The target was a SiaC family regulatory phosphoprotein domain-containing protein from Bacteroidota, possibly a single domain of it: MEKISIEPTKKSLEVECAPGYFKLSGNSILSDPRKFFKPIVEWVEVYVQQPEELTTIDLKLEYVDTASVQSVFDIMRMFKPLQEQDKEVAVNFYFEFDDPELLELGEIMEGRLGIKFNFIEYQ

The starting binder was an antibody Fv with a heavy chain (HC) and a light chain (LC): VH: QVQLVQSGAEVKKPGASVKVSCKAFGYTFIKASIHWVRQAPGQGLEWVGWISTYSGVTNYAQKFQGRVTMTRDTSISTAYMELSRLRSDDTAVYYCARFKLPQLRLDIWGQGTMVTVSS VL: DIQMTQSPSSVSASVGDRVTIACRASESIGFFLNWYQQRPGKAPQLLIYAADKLHSGVPSRFSGSGSGTDFTLTINSLQPEDFATYYCQQTYTNHYTFGGGTKLEIK

Predicted starting complex, target first:
């Protein structure tokens, strides 16, 4: 599979898509986030057909709008079936020490998805 | 005290424009978007649009495309909504509200600004 | 745009009653649904977010449920201050549409 690597901007996420590794980091404040996430969704659709034994996912969200949160949630849901195939999914959810709402978002996602998150506080 | 304080009531004639201000207090202005919601007398809530105070990116309800402009001045923690080519059915209370990130909810609302459009 | 439909448009009830209010989305919105209360002459106030999470300071007699397209706000043991209009709002898209409102009146 070809990798995806998208550099961050002030308005759009850093993205890494590689076999066994998925990363979303930074800000997403876009008029049409569906357009931004479409190639990422398509990549994940292919990846989950032949996944690695371990898939590591890093989520380091900073300033995201609600439509972007929904896209992230939908993408994360695509990894859930890997656990039913006995493939390991390790999710690292990063949050700033002074951002209880971001932590709460991560906890809501964890509970609704049924995927265990490692919550990692940073300064 | 986290609060949003809006400019005072406006009376306008059809065809004019109105600009409503919304000043934020008690939180970091660029960490939450500002939404504008209106309510005609005796009617329900109608979403007008939002602005990212961080980047200035806007999204408007289709009904208001071409007539509404939302801006902000981060140096004074103030958001603005301007509505042009006013009609009598634009008569409403206009609210600003904070959507704190992650953007799950409108948790703090301004007091509202009555805009009356009459001949 | 996602259309949000509330029912009923109004309901009469007495203090101490249990009331339920429905909200239906024209397409799935997951759990991205909020409820607001508006008392006469006042700005709206947040009650429930993420379909079932109580906002800080909201009494536990309020609860939310549902996901996908069908959502419910429940008020147990109505109090005099609960006579107001209630709105749902989807937060799934960047066009944050409201339901038409449900007016809760004293019987």
């Amino acid at each position: 599979m070809e990798k995806i690597s998208i550099e961050p901007t002030k308005k759009s996420l850093e993205v890494e898509c590689a076999p066994g590794y998925f990363k979303l980091s930074g800000n997403s404040i876009l008029s049409d986030p569906r357009k931004f996430f479409k190639p990422i969704v398509e990549w994940v659709e292919v990846y989950v057909q032949q996944p690695e034994e371990l898939t590591t996912i890093d989520l380091k969200l900073e300033y995201v709008d609600t439509a972007s949160v929904q896209s992230v949630f939908d993408i994360m849901r695509m990894f859930k079936p890997l656990q039913e195939q006995d493939k390991e999914v390790a999710v690292n959810f990063y949050f700033e020490f002074d951002d209880p709402e971001l932590l709460e978002l991560g906890e809501i996602m964890e509970g609704r998805l049924g995927i265990k998150f490692n919550f990692i506080e940073y300064q | 005290q986290v609060q949003l304080v809006q400019s005072g009531a406006e009376v306008k004639k059809p065809g004019a424009s109105v600009k409503v201000s919304c000043k934020a207090f008690g939180y970091t202005f660029i960490k939450a978007s500002i939404h504008w919601v209106r309510q005609a007398p005796g009617q329900g809530l109608e979403w007008v649009g939002w602005i990212s105070t961080y980047s200035g990116v806007t999204n408007y309800a289709q009904k208001f495309q071409g007539r509404v402009t939302m801006t902000r001045d981060t140096s004074i923690s103030t958001a603005y909504m301007e509505l042009s080519r006013l009609r009598s059915d634009d008569t409403a209370v206009y609210y600003c509200a904070r959507f704190k990130l992650p953007q799950l909810r409108l948790d703090i609302w301004g007091q509202g600004t009555m805009v009356t459009v009459s001949s | 745009d996602i259309q949000m439909t509330q029912s009923p448009s109004s309901v009469s009830a007495s203090v101490g009653d249990r009331v339920t209010i429905a909200c239906r989305a024209s397409e799935s919105i997951g759990f991205f649904l909020n409820w607001y209360q508006q008392r006469p002459g006042k700005a709206p106030q947040l009650l429930i977010y993420a379909a079932d999470k109580l906002h800080s300071g909201v009494p536990s007699r309020f609860s939310g449920s549902g996901s996908g397209t069908d959502f419910t706000l429940t008020i147990n043991s109505l109090q005099p201050e609960d006579f107001a209009t209630y709105y749902c709002q989807q937060t799934y898209t960047n066009h944050y549409t409201f339901g038409g409102g449900t007016k809760l009146e004293i019987k």

The site comprised loop residues K11, I29 and Y63 to A67, a helical stretch from V69 to R77, and another from E101 to R112, where charged side chains flanked L105 and I108. Numbering runs sequentially along each chain; antibody residues carry HC or LC, and unprefixed residues belong to the target. All structures were modeled, and every statement about binding is a prediction drawn from those models, not a measurement. Each mutant was built on and compared with the working design, the best found up to that point.

The first mutant carried LC F32Y, and its predicted binding was much weaker. The phenylalanine in CDR-L1 had rested against T66, V69 and Q70, whereas the mutant could not be placed reliably on the target. The added hydroxyl may have found neither room nor a partner there.

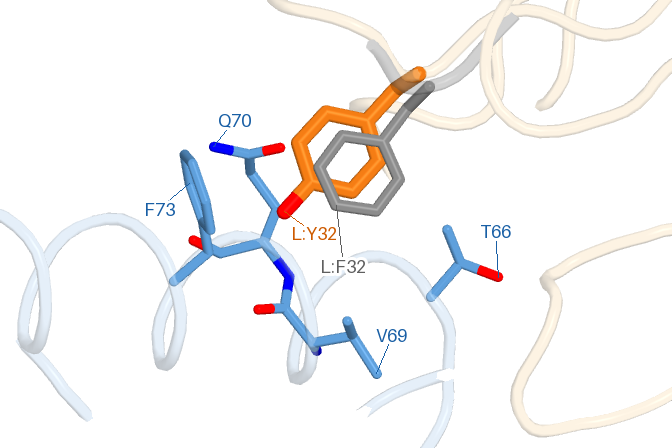
LC F32Y laid onto the earlier pose near T66, V69, Q70 and F73, with the old side chain gray, the new one orange and target residues blue. In every panel, a dashed line is a polar contact in that particular model; some don't hold up in repeat predictions, and the text doesn't count them.

HC A32M, in CDR-H1, weakened predicted binding. The alanine had made no consistent target contact, and the mutant's placement was uncertain, so contacts did not explain the loss.

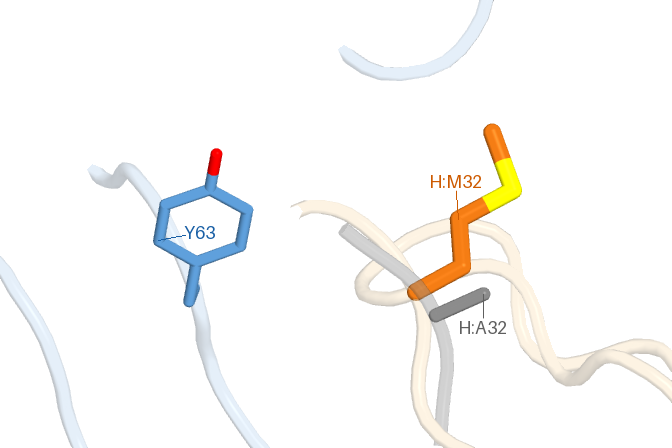
HC A32M beside target Y63.

With HC Q103L, predicted binding became much stronger. This CDR-H3 glutamine had lain against D65 and T66, hydrogen bonding to the T66 backbone. Leucine instead met E101, E104 and L105, where the leucine and glutamate methylene groups probably suited a nonpolar partner. LC T91 gained a backbone hydrogen bond to Q70, while HC R105 lost its salt bridge to E104. The mutant became the working design.

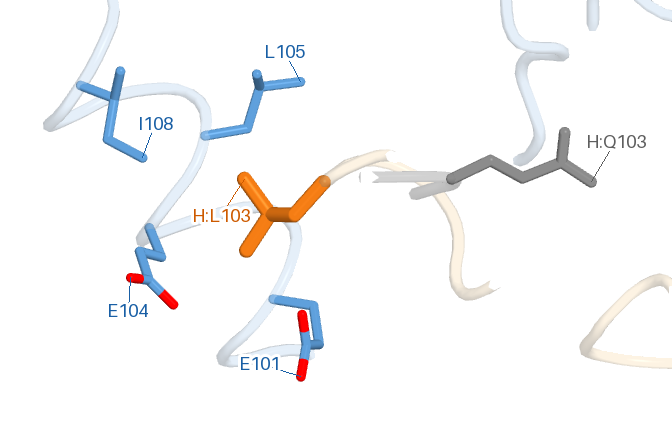
HC Q103L near E101, E104, L105 and I108, with the old binder laid onto the new pose.

LC Y96F, in CDR-L3, gave weaker predicted binding. The ring still touched T66 but could no longer hydrogen bond to it, and HC P102 and HC L103 lost contact with E101 and L105, respectively. The cost may have depended on these CDR-H3 adjustments as well as on the hydroxyl.

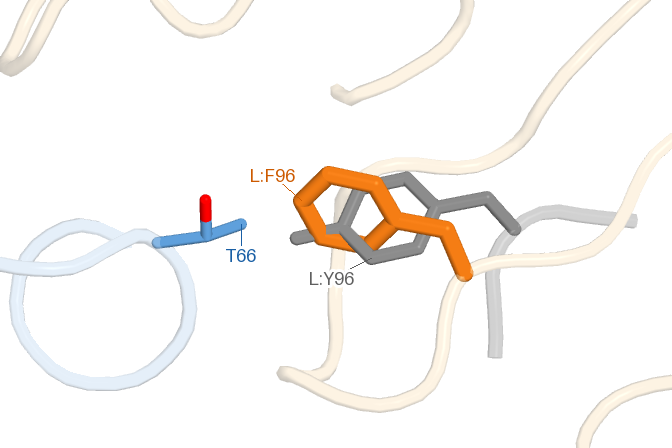
LC Y96F beside target T66.

Predicted binding was weaker for the CDR-H2 pair HC T53A/V57E. Neither original residue contacted the target steadily in the working design. The glutamate lay against S31 without forming a salt bridge, and LC K53 left I108. An unpaired charge may have been costly, but the two replacements were not separated.

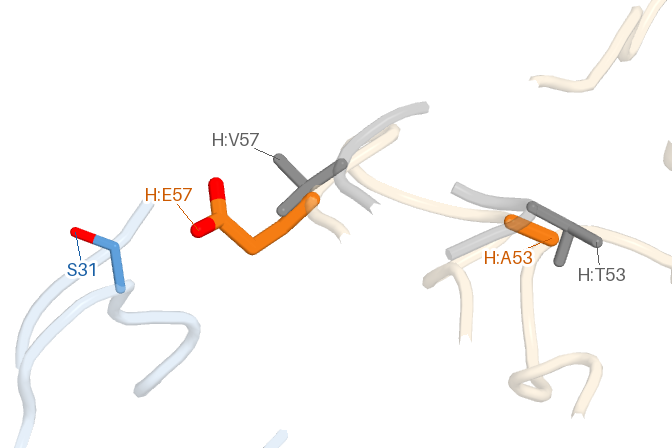
HC T53A/V57E with target S31.

HC R105Y/LC D52Q made predicted binding much weaker. HC R105 had formed a salt bridge with E101, and LC D52 another with R112. Both replacements were neutral, and no dependable complex emerged, suggesting that at least one charge pair mattered.

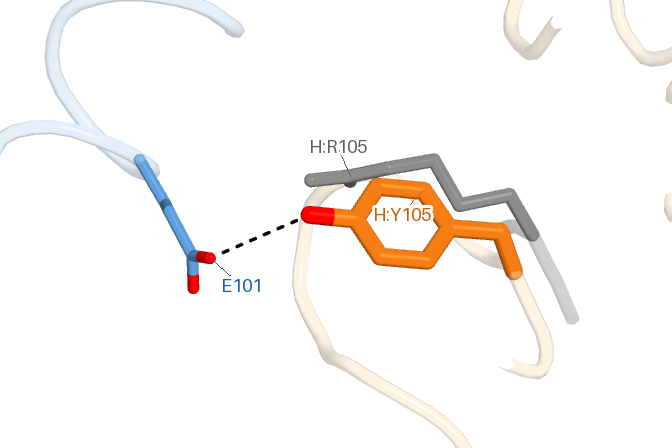
HC R105Y beside target E101.

HC F99L/LC Y96F strengthened predicted binding and became the working design. HC residue 99 only grazed T66 before and after, while LC F96 again kept its packing on T66 without the hydrogen bond. LC Y92 gained contacts with D74 and R77, and the LC G66 backbone bonded to R112, although HC K100 lost its salt bridge to E101. Because LC Y96F alone had been unfavorable in the same background, the leucine evidently made the difference, perhaps by changing how the loops settled together.

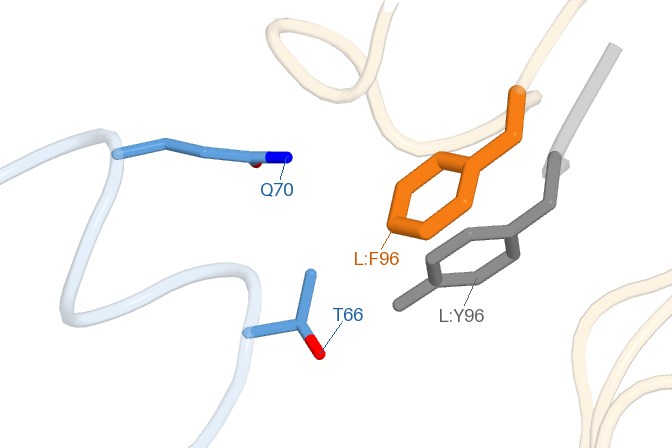
LC Y96F near target T66 and Q70.

For HC L104F, predicted binding was much weaker. The CDR-H3 leucine had fitted against T66 and V69. Phenylalanine also reached D65, but the antibody shifted, separating HC Y54 from I29, HC L101 from D65 and LC F32 from F73. The ring was probably too bulky for this position.

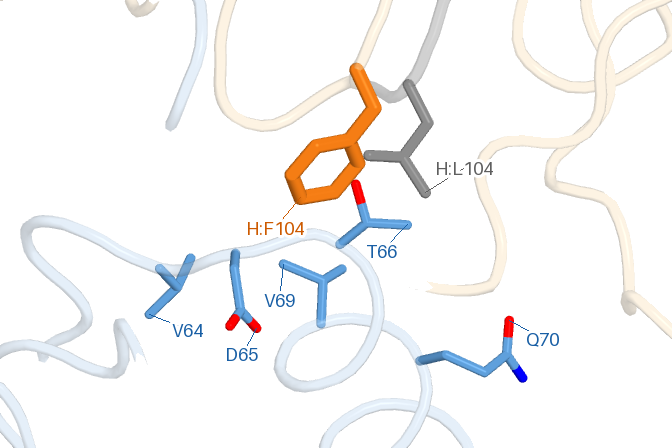
HC L104F among target V64, D65, T66, V69 and Q70.

LC F31K led to much weaker predicted binding. The CDR-L1 ring had packed against F73, I108 and R112, and the lysine mutant had no trustworthy placement. Lysine probably matched the hydrophobic surface poorly and brought a positive charge close to R112.

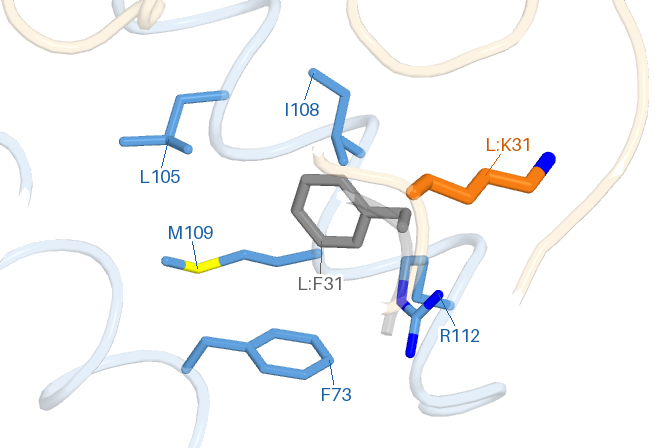
LC F31K near target F73, L105, I108, M109 and R112.

The mutant HC L103H/HC R105Y/LC Y49R showed much weaker predicted binding. All three original residues had faced the same helix: HC L103 against E104 and L105, HC R105 paired with E101, and framework residue LC Y49 hydrogen bonded to E104. With the new complex uncertain, the loss could not be assigned to any one replacement.

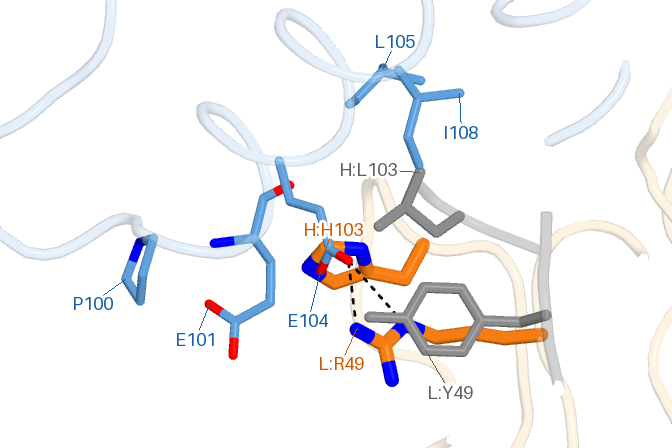
HC L103H/LC Y49R near target E101, E104, L105 and I108.

Predicted binding was much weaker with HC W50F/LC T91E/LC Y92L. HC residue 50 had no stable contact in either form. In CDR-L3, both original residues had made backbone hydrogen bonds to Q70, and LC Y92 had also bonded to D74 and R77, which a leucine side chain cannot do. The antibody moved, with LC E91 and LC L92 now bonding through backbone to T66 and A67. Losing the polar hold on the helix plausibly contributed.

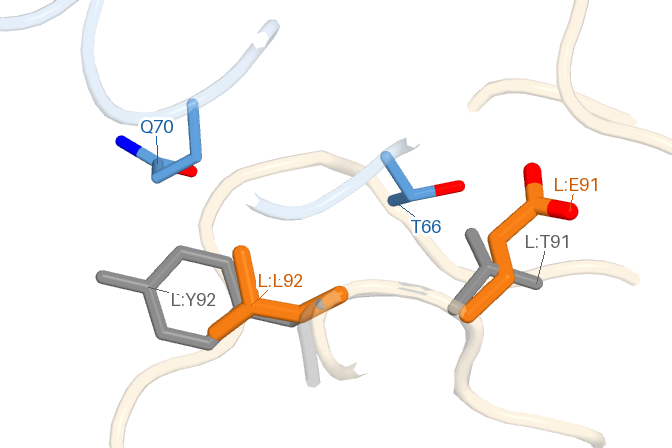
LC T91E/Y92L near T66 and Q70, with the old binder laid onto the new pose.

HC S55A/HC V57E/LC G30S produced stronger predicted binding and was carried forward as the working design. HC residue 55 and LC residue 30 remained at the fringe of the interface, but HC E57 now formed a salt bridge with K11. HC S33 gained a hydrogen bond to T66, and HC L104 and LC Y92 packed against Q70, though some LC hydrogen bonds disappeared. Finding a charged partner may explain why the glutamate fared differently here, but its contribution was not isolated.

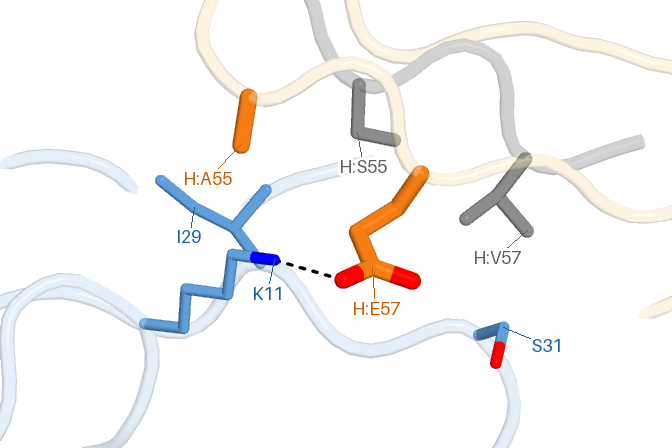
HC S55A/V57E near target K11, I29 and S31.

After LC K53I/T93G, predicted binding was much weaker. Isoleucine preserved the lysine's contact with I108, and glycine made a backbone hydrogen bond to Q70, which threonine had only brushed. Across the interface, however, HC S33 and HC W50 lost T66, and HC E57 lost its bridge to K11. These distant losses may have outweighed the local gain.

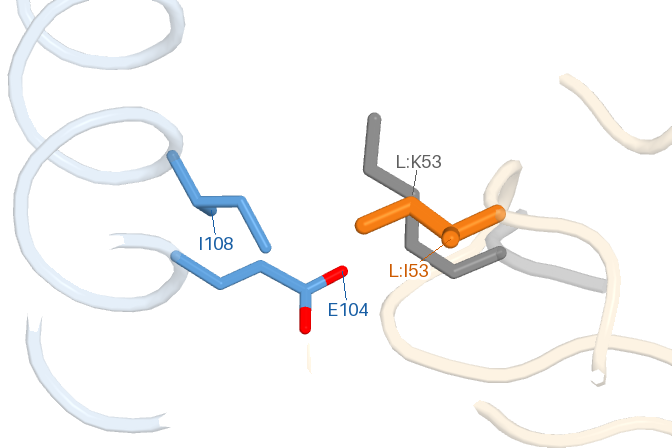
LC K53I near target E104 and I108.

HC K100Y/LC F31M/LC T91L left predicted binding much weaker. HC Y100 still lay against E101, and LC M31 kept the phenylalanine's neighbors, F73, I108 and R112. LC L91 lacked the backbone bond to Q70, while HC S33, HC W50 and HC L99 all lost contact with T66. A looser fit around T66 and Q70 was a possible cause.

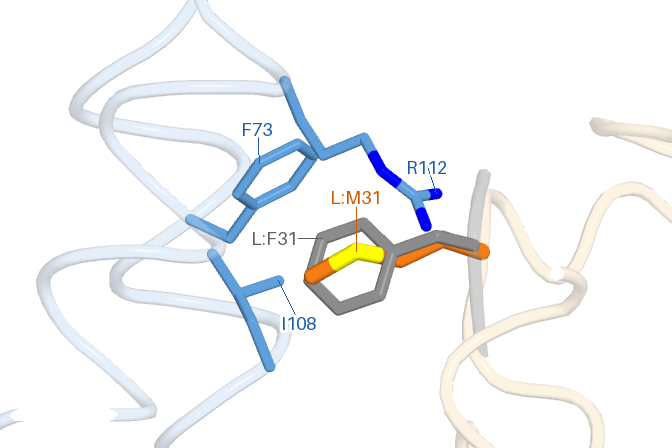
LC F31M near target F73, I108 and R112.

With LC K53M/F96Y, which restored the original tyrosine, predicted binding was much weaker. LC residue 53 still touched I108 and LC residue 96 still touched T66, though the tyrosine did not recover its hydrogen bond. The contacts offered no clear explanation.

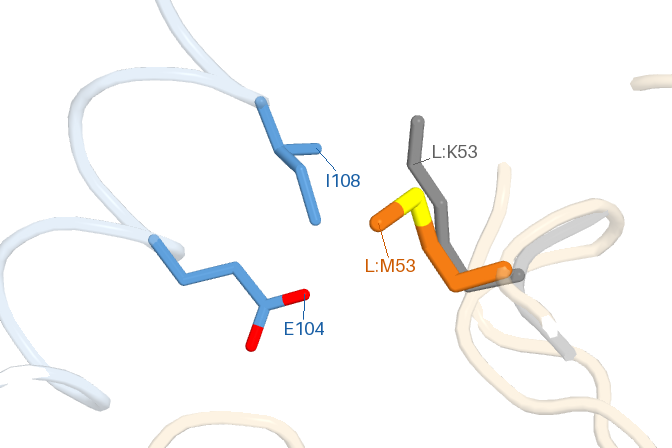
LC K53M near target E104 and I108.

LC D52Y, in CDR-L2, resulted in weaker predicted binding. The aspartate's salt bridge to R112 gave way to a glancing contact with I108, and HC contacts with T66 and K11 were lost as well. This single replacement supported the inference that R112 was best met by a negative charge.

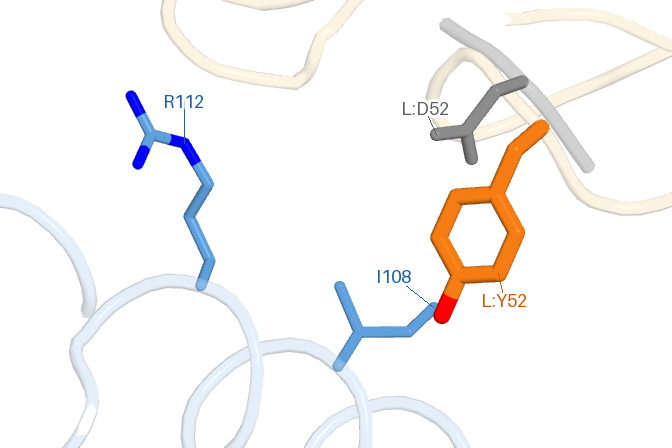
LC D52Y near target I108 and R112.

Predicted binding was weaker for HC S33K, in CDR-H1. Lysine exchanged the serine's hydrogen bond to T66 for a salt bridge with D65, but HC W50 and HC L99 came away from T66, and HC L104 from Q70. The new charge pair apparently did not repay the packing disturbed by the longer side chain.

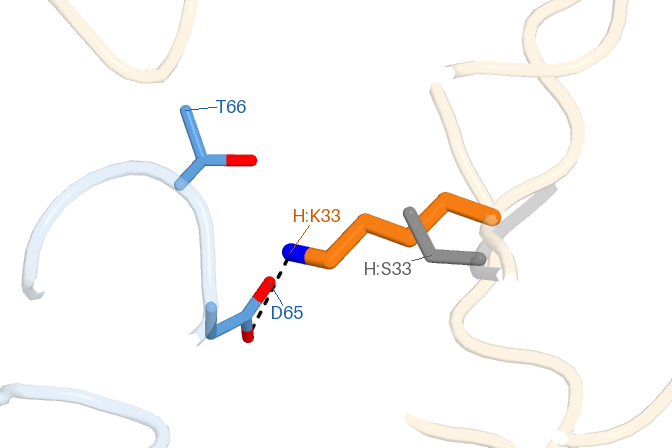
HC S33K beside target D65 and T66.

The best design overall combined HC S55A/V57E/F99L/Q103L with LC G30S/Y96F. Its interface was modeled with confidence, and its predicted binding was much stronger than that of the starting antibody.

Its sequence was: VH: QVQLVQSGAEVKKPGASVKVSCKAFGYTFIKASIHWVRQAPGQGLEWVGWISTYAGETNYAQKFQGRVTMTRDTSISTAYMELSRLRSDDTAVYYCARLKLPLLRLDIWGQGTMVTVSS VL: DIQMTQSPSSVSASVGDRVTIACRASESISFFLNWYQQRPGKAPQLLIYAADKLHSGVPSRFSGSGSGTDFTLTINSLQPEDFATYYCQQTYTNHFTFGGGTKLEIK

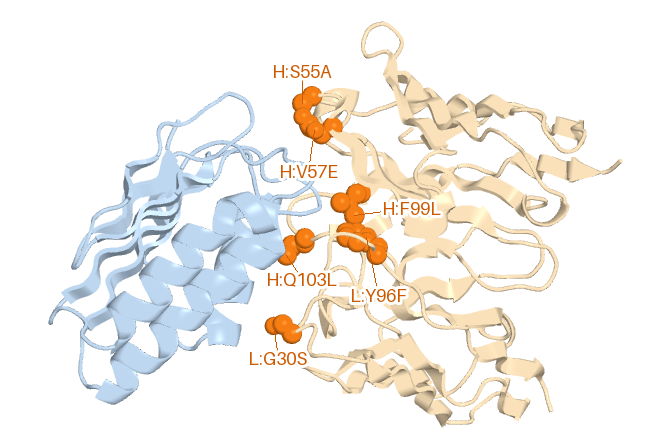
The final complex, with the target pale blue, the binder pale orange and side chains that differ from the start shown as orange spheres.

Against this target, the predictions favored hydrophobic packing on the helices, bordered by matched charges. Leucine suited HC 103, against L105 and I108, and was the clearest single gain. Leucine was also preferred to phenylalanine at HC 104, beside V69 and Q70, while phenylalanines at LC 31 and LC 32 covered the surface around F73. At the border, the best model paired LC D52 with R112, HC R105 with E101 and HC E57 with K11, and used LC Y49 and LC Y92 to hydrogen bond to E104 and D74. Of these border residues, only LC D52 was tested alone. Around T66, the predictions favored a small polar residue at HC 33, and phenylalanine at LC 96 when accompanied by leucine at HC 99.

They disfavored a positive charge at LC 31, a hydroxyl on the ring at LC 32, added bulk at HC 32, HC 33 or HC 104, and loss of the acid facing R112. A new local contact was generally a poor trade in these models when it came at the expense of packing around T66 and Q70.